Our target was Mini-ribonuclease 3, an RNA-cleaving enzyme from Bacillota.

Target sequence: MLREYPAVVLAYIGDAVFELLVRTHIVTAGPRKVSDIHHDTVELVKAQTQAQLTRQLYHELSEAEQDIVRRGRNAKSTPPRHADPEDYQLSTGFEALLGYLYLKGDEERLLYLVNQALSEF

We began with a 93-residue helical minibinder: SDSREEIMRRILRIFREFVKELLDELFRFDDDDDDDDKDIDVIKQAFKAMRRAYFPEFIESKDDDASKIMAKLKESAKEALKAFRKRRRKRKR

This is the structural model for those sequences.
Amino acid sequence: MLREYPAVVLAYIGDAVFELLVRTHIVTAGPRKVSDIHHDTVELVKAQTQAQLTRQLYHELSEAEQDIVRRGRNAKSTPPRHADPEDYQLSTGFEALLGYLYLKGDEERLLYLVNQALSEF
Amino acid sequence: SDSREEIMRRILRIFREFVKELLDELFRFDDDDDDDDKDIDVIKQAFKAMRRAYFPEFIESKDDDASKIMAKLKESAKEALKAFRKRRRKRKR
Repeated sequence: MLREYPAVVLAYIGDAVFELLVRTHIVTAGPRKVSDIHHDTVELVKAQTQAQLTRQLYHELSEAEQDIVRRGRNAKSTPPRHADPEDYQLSTGFEALLGYLYLKGDEERLLYLVNQALSEF
Repeated sequence: SDSREEIMRRILRIFREFVKELLDELFRFDDDDDDDDKDIDVIKQAFKAMRRAYFPEFIESKDDDASKIMAKLKESAKEALKAFRKRRRKRKR
């Protein structure tokens, strides 16, 4: 059973889940230097990339999923100095959606969305 | 060797046990105020501990199979939960 958690909590969980899957994707593609893995991970998890992915996927999301994204976007936060505020808010929405699906146990839907993101790289 | 997707599913399931225990402990003993900022900070520290232990050594290994990834993730999750429980006890008065 899923408890309703604040969108910020969902986003922190989704951030961790996405980073684990991104690092696994990169590592399983072949031997790499640690610095190259770190660089590629940062590129995939940064707010600009996540925001772009969310914009591309939005119309494939169910109404419930779009609601989770909106709740994450509306969570108050201070964006990093070098990040566009709209990108940061939307990336928080994406992460909240991933956290929600993860806690819900919808492994198939979670991996579908993540694999869409990873297909760009 | 396992497919990349199979490895990802196994990682998600191991990490889910960590997340489930973290959230259960965080919200199980809520018998005082509901300071969301304090709860979020405890969650941040648990995930930071998990990320600090995330898997740099196997990247340089010639043996990058699923068993090594799983063992490192399990070890990292155990250390993160240990740090979370220690921090939670410091929050109580």

The site ran along the target's helical surface from Val8 to Thr28 and took in a second stretch around Tyr102 and Leu111. All the structures were computed, so every binding effect here is a prediction rather than a measurement. Each variant added substitutions to the best binder so far, our baseline.

## Variant 1

We first tried R4M, I11L, R16K and K44R. Binder Arg4 had hydrogen-bonded to target His25 and Thr28, while Ile11, Arg16 and Lys44 touched target Thr24, Tyr102 and Tyr12, respectively. This binder was predicted to match the baseline, which stayed. Lys16 gained a hydrogen bond to target Tyr102's backbone while positions 4 and 44 lost theirs, perhaps an even trade.

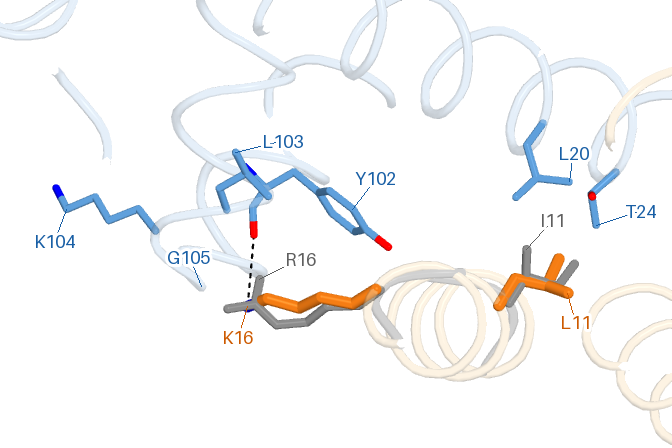
R16K and I11L near target Thr24 and Tyr102, with old side chains gray, new ones orange and target residues blue. These views use one predicted model apiece and draw its polar contacts as dashes; the text follows the consensus of the predictions, so the two can differ.

## Variant 2

Next came R13Y, F27D and I40E. Arg13 had paired with target Glu107, Phe27 lay against target Tyr5, and Ile40 against target Val8 and Tyr12. The model suggested essentially unchanged binding, so we kept the baseline. Those contacts faded, but Asp27 formed a salt bridge with target Arg3, which may have compensated.

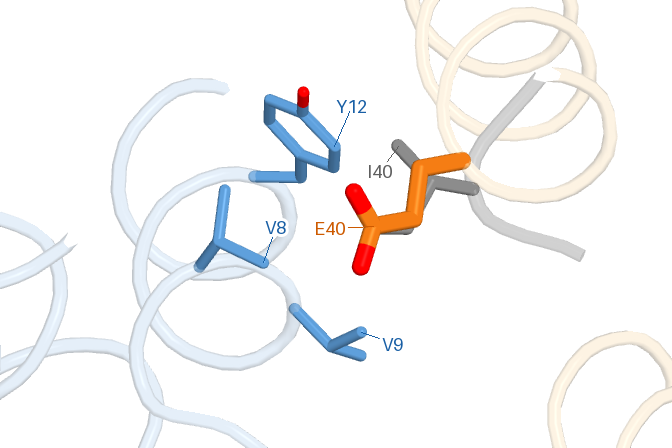
I40E beside target Val8, Val9 and Tyr12.

## Variant 3

F15Y, Y54E and I59V changed residues that had covered target Ala16, Val17, Leu20 and Tyr102 (Phe15), Leu20 to Thr24 (Tyr54), and Val27, Val34 and Ile37 (Ile59). They produced a large predicted loss in binding and were dropped. No reliable pose emerged, though a new hydroxyl or charge may have suited this greasy surface poorly.

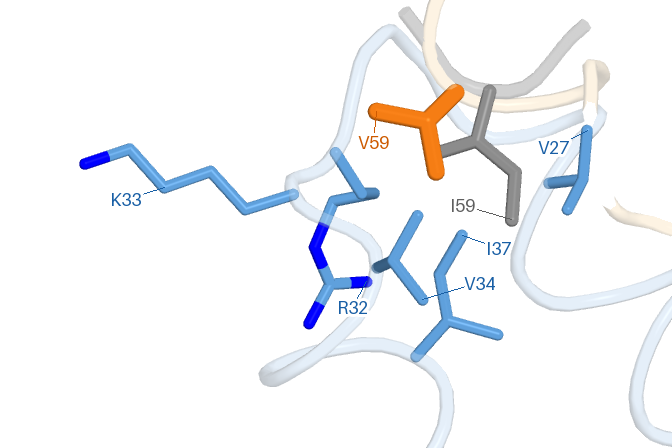
I59V near target Val27, Val34 and Ile37.

## Variant 4

R4Y and R13G removed the arginines contacting target His25, Thr28 and Glu107. What we got was a predicted decline, and the baseline stood. The pose was too uncertain to read, but glycine could have destabilized the binder's first helix.

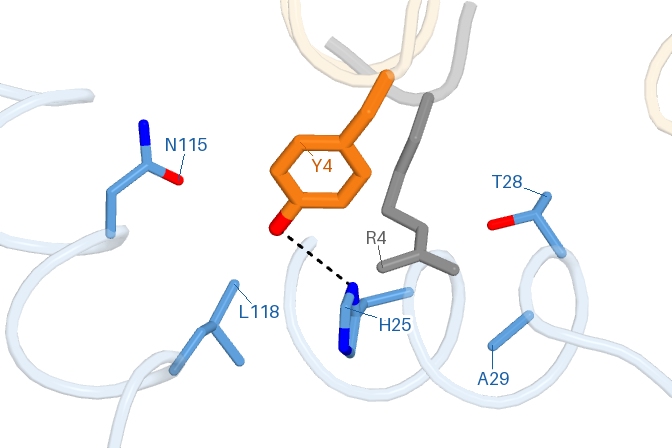
R4Y near target His25 and Thr28.

## Variant 5

L12Q, R16H and V19I altered three residues touching target Tyr102; Leu12 also nestled against target Leu21, Leu110 and Leu111. The computed verdict was strongly unfavorable, and we discarded them. Without a dependable pose, we could only suspect that polar glutamine was costly among those leucines.

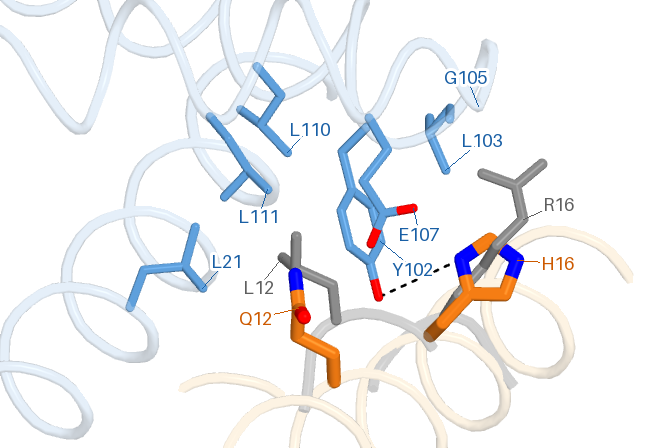
L12Q and R16H near target Leu21, Tyr102 and Leu111.

## Variant 6

In R10L, F15L and R51K, Arg10 had no lasting target contact, Phe15 covered the patch around target Val17, and Arg51 paired with target Glu19. Predicted binding was about equal, leaving the baseline in place. Leu15 retained only target Val17 and Leu20, while Lys51 bridged target Asp15 and Glu19, possibly offsetting the reduced packing.

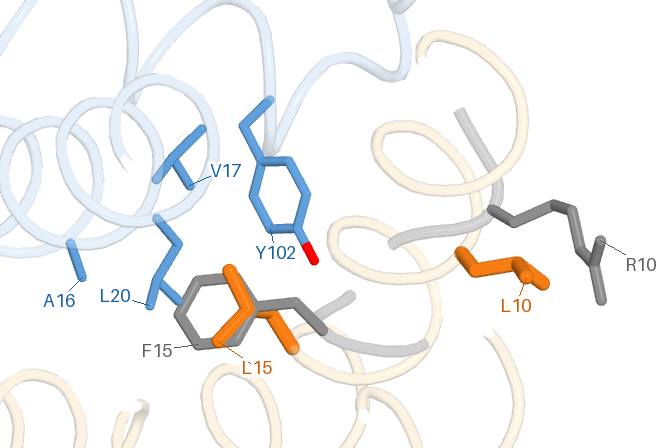
F15L and R10L, with target Ala16, Val17, Leu20 and Tyr102.

## Variant 7

R4P and Y54A took away Arg4's hydrogen bonds to target His25 and Thr28, and Tyr54's to target Leu20 and Thr24. The binder was expected to perform like the baseline, which we retained. Pro4 still touched target Thr28 and Ala54 made no lasting contact, so neither original side chain seemed essential.

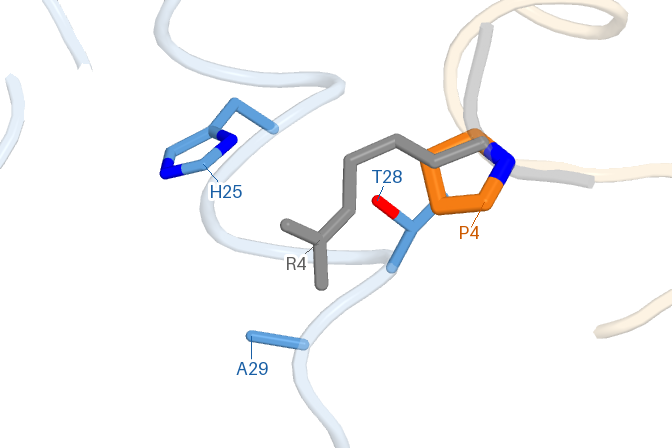
R4P beside target His25 and Thr28.

## Variant 8

We then combined R16K, F47I and R51K. Arg16 had touched target Tyr102, Phe47 target Tyr12, Ile13 and Ala16, and Arg51 target Glu19. The modeled complex suggested tighter binding, and this became the baseline.

Lys16 added a hydrogen bond to target Tyr102's backbone, Ile47 kept target Tyr12 and Ile13, and Lys51 reached both target Asp15 and Glu19. Both lysines had appeared in neutral variants, so the smaller residue at 47, or the combination, may have mattered.

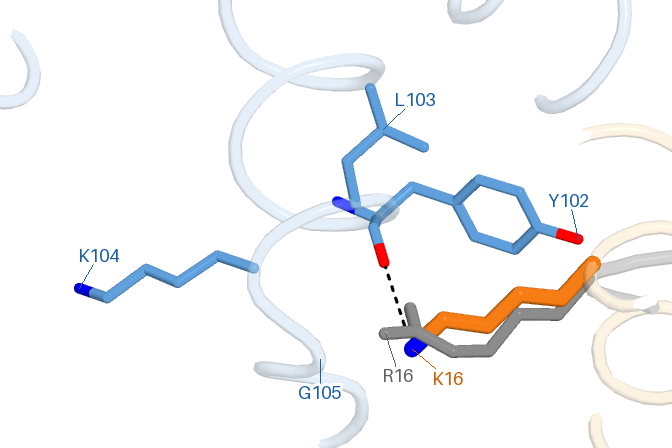
R16K beside target Tyr102 and Leu103.

## Variant 9

R9H and K44N replaced Arg9, which paired with target Glu107 and Glu108, and Lys44, which rested on target Tyr12. They produced no net predicted change and were not kept. His9 hydrogen-bonded to target Glu107 and Asn44 still touched target Tyr12, apparently adequate replacements.

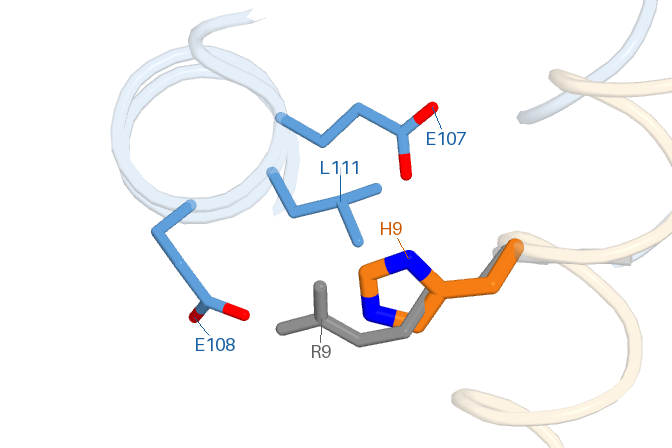
R9H near target Glu107, Glu108 and Leu111.

## Variant 10

R9M, F15M and I40F changed Arg9 at the target's glutamates, Phe15 on its nonpolar patch, and Ile40 against its Val9 and Tyr12. The result was a predicted decline, so we set them aside. Met15 kept the same partners, but Met9 formed no salt bridges, Phe40 lost target Tyr12, and binder Lys16 traded a hydrogen bond with target Tyr102 for pairing with target Glu107. These losses may have added up.

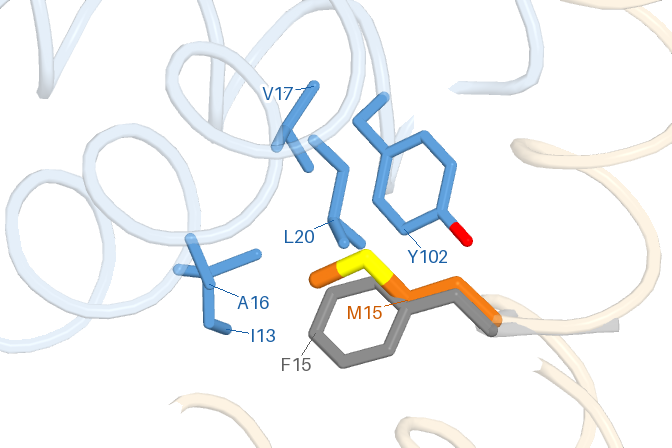
F15M among target Ala16, Val17, Leu20 and Tyr102.

## Variant 11

With R9W, R13N and F58V, we replaced the two arginines near target Glu107 and a ring lying across target Arg23, Thr24 and Val27. The predicted verdict was strongly unfavorable, and the baseline held. Trp9 packed without salt bridges, Asn13 only grazed target Glu107, and binder Lys16 loosened its hold on target Tyr102. Val58 lost contact, probably being too short.

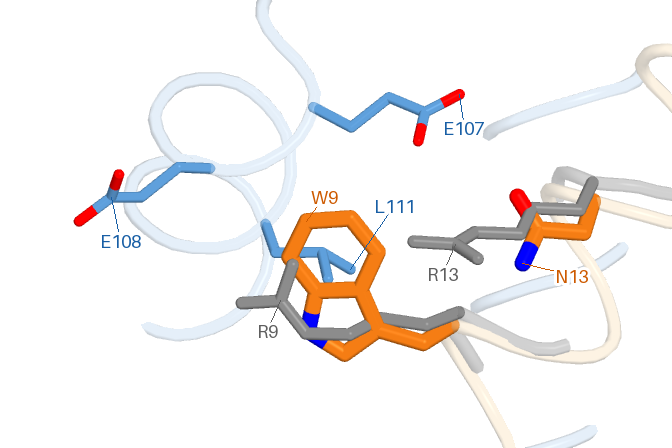
R9W and R13N near target Glu107, Glu108 and Leu111.

## Variant 12

R4I, R9K and K44R revisited the contacts with target His25 and Thr28, Glu107 and Glu108, and Tyr12, respectively. Modeled binding was about level, so nothing carried forward. Ile4 touched only target Thr28, Lys9 only target Leu111, and Arg44 remained on target Tyr12. The lost polar contacts seemed dispensable here.

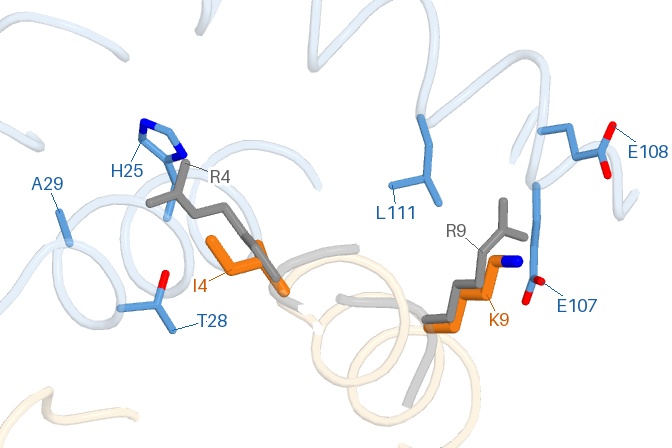
R9K and R4I, with target His25, Thr28, Glu107 and Leu111.

## Variant 13

We tried R4I and K44R again, now with E5I and F55R. Glu5 had grazed target Leu111, and Phe55 lay against target Arg23 and His38. This binder was predicted to outbind the baseline and replaced it.

Ile5 only brushed target Leu111 and Asn115, but Arg55 formed a salt bridge with target Glu19, despite the like charge of nearby target Arg23. That pairing was a plausible contributor, though it was never tested alone.

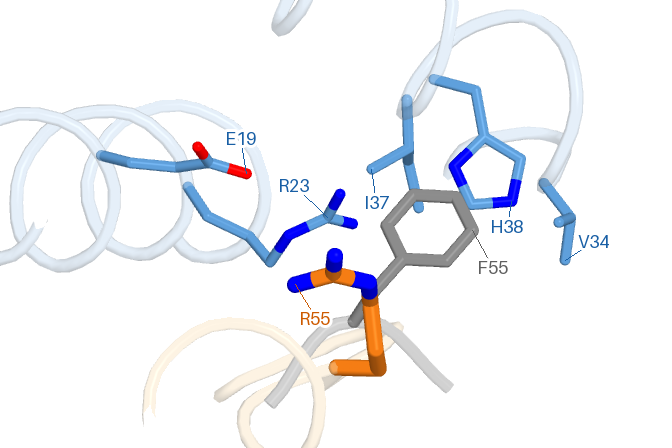
F55R near target Glu19, Arg23 and His38.

## Variant 14

R44K and I47W changed two residues resting on target Tyr12, with Ile47 also touching target Ile13. The model suggested much looser binding, and we rejected the pair. Lys44 hydrogen-bonded to target Tyr12, while Trp47 shifted toward target Asp15, Ala16, Glu19 and Leu20, and binder Lys51 lost its bridge to Asp15. Since earlier baselines had carried Lys44, the bulky tryptophan was the likelier cause.

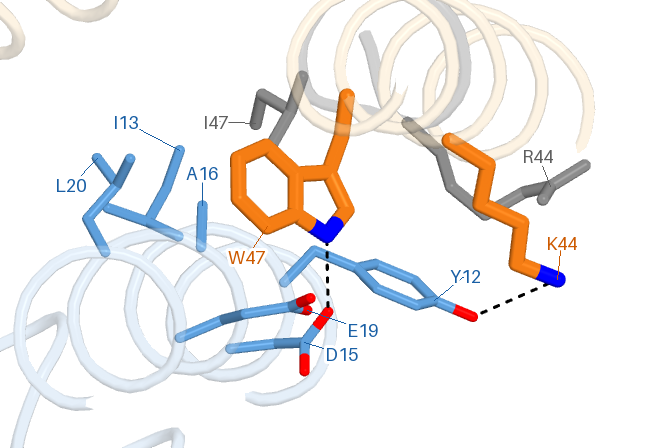
I47W and R44K near target Tyr12, Asp15 and Glu19.

## Variant 15

D33K and E57A removed two acids: Asp33 had no lasting target contact, and Glu57 touched target Val34. They produced a predicted gain, giving us a new baseline. Neither new residue held steady contact, although binder Phe58 settled onto target Leu20, Arg23 and Thr24. The effect was presumably indirect, perhaps through overall charge or alanine's preference for helices.

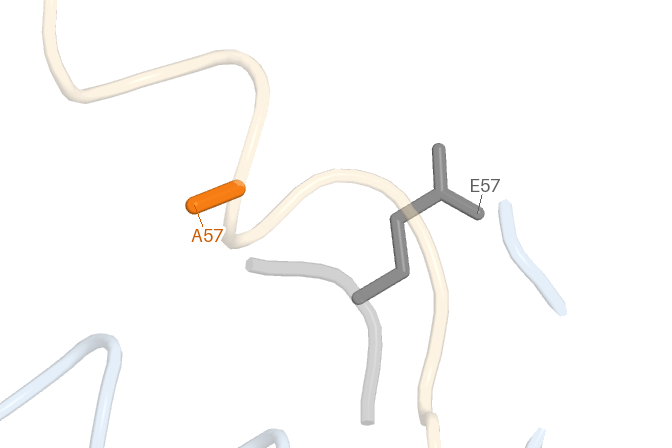
E57A, with the old binder laid onto the new pose and no target residue close enough to draw.

## Variant 16

L23S, I43A and L73N replaced Leu23 against target Tyr5 and Leu103, Ile43 against target Val9, and Leu73, which grazed target Leu20 from the binder's third helix. We got a steep predicted decline and kept the baseline. No trustworthy pose formed; stripping nonpolar bulk may have weakened both interface and fold.

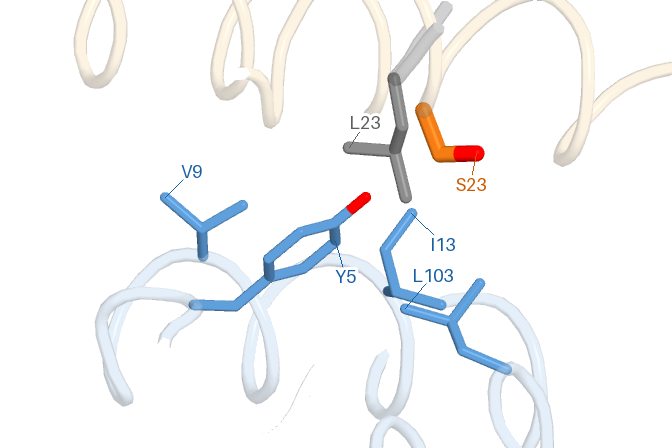
L23S near target Tyr5 and Leu103.

## Variant 17

In I5Q, D63E and L73H, Ile5 had brushed target Leu111 and Asn115, Asp63 had no lasting contact, and Leu73 had skimmed target Leu20. The computed verdict was strongly unfavorable, so they were dropped. Gln5 hydrogen-bonded to target Asn115, Glu63 and His73 barely reached the target, and binder Ile47 lost target Ile13. These small changes hardly explained the result, though Leu73 may have supported the binder's core.

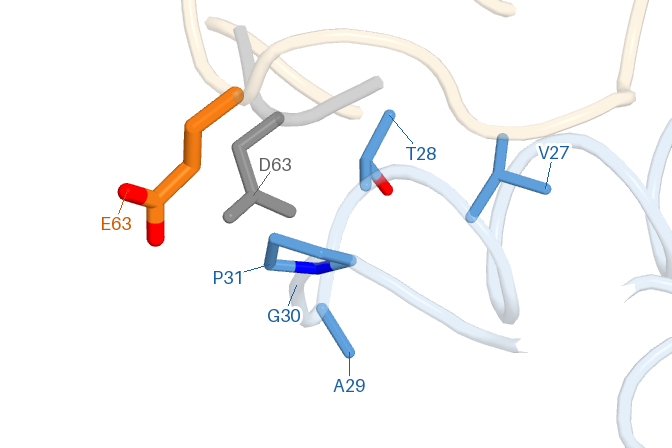
D63E near target Thr28 and Ala29.

## What the target asked for

The best design was variant 15, with far better predicted binding than the start and a confidently modeled interface. It carried R4I, E5I, R16K, D33K, K44R, F47I, R51K, F55R and E57A.

Final sequence: SDSIIEIMRRILRIFKEFVKELLDELFRFDDDKDDDDKDIDVIRQAIKAMKRAYRPAFIESKDDDASKIMAKLKESAKEALKAFRKRRRKRKR

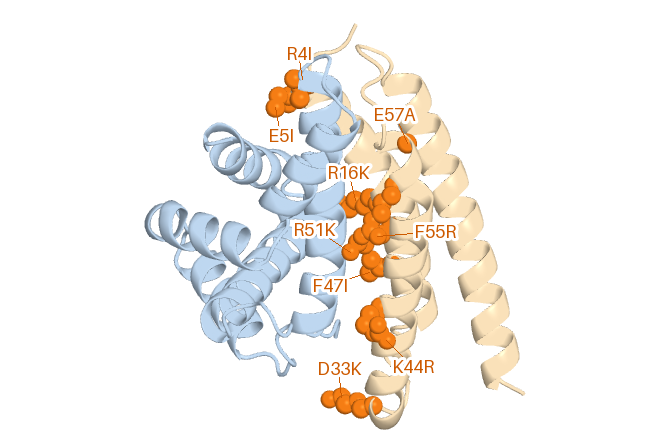
The final complex, with the target pale blue, the binder pale orange and side chains that differ from the start as orange spheres.

The predictions favored a broad nonpolar face. The binder's first helix placed Met8, Leu12 and Phe15 over target Val17, Leu20, Leu21, Tyr102 and Leu111, with Leu23 against target Tyr5 and Leu103. Its second helix offered Ile43 to target Val9, a medium-sized Ile47 to target Tyr12 and Ile13, and aromatic Phe58 to the stretch from target Leu20 to Val27.

Around that face they favored positive side chains: Lys51 and Arg55 by the target's Asp15 and Glu19, and Lys16 at its Tyr102 backbone. Binder positions 4, 9 and 44 accepted several alternatives.

The things to avoid, all inferred from combined substitutions, were tryptophan at binder position 47, glycine within the first helix, polar residues at 12, 23 or 73, and a small side chain at 58.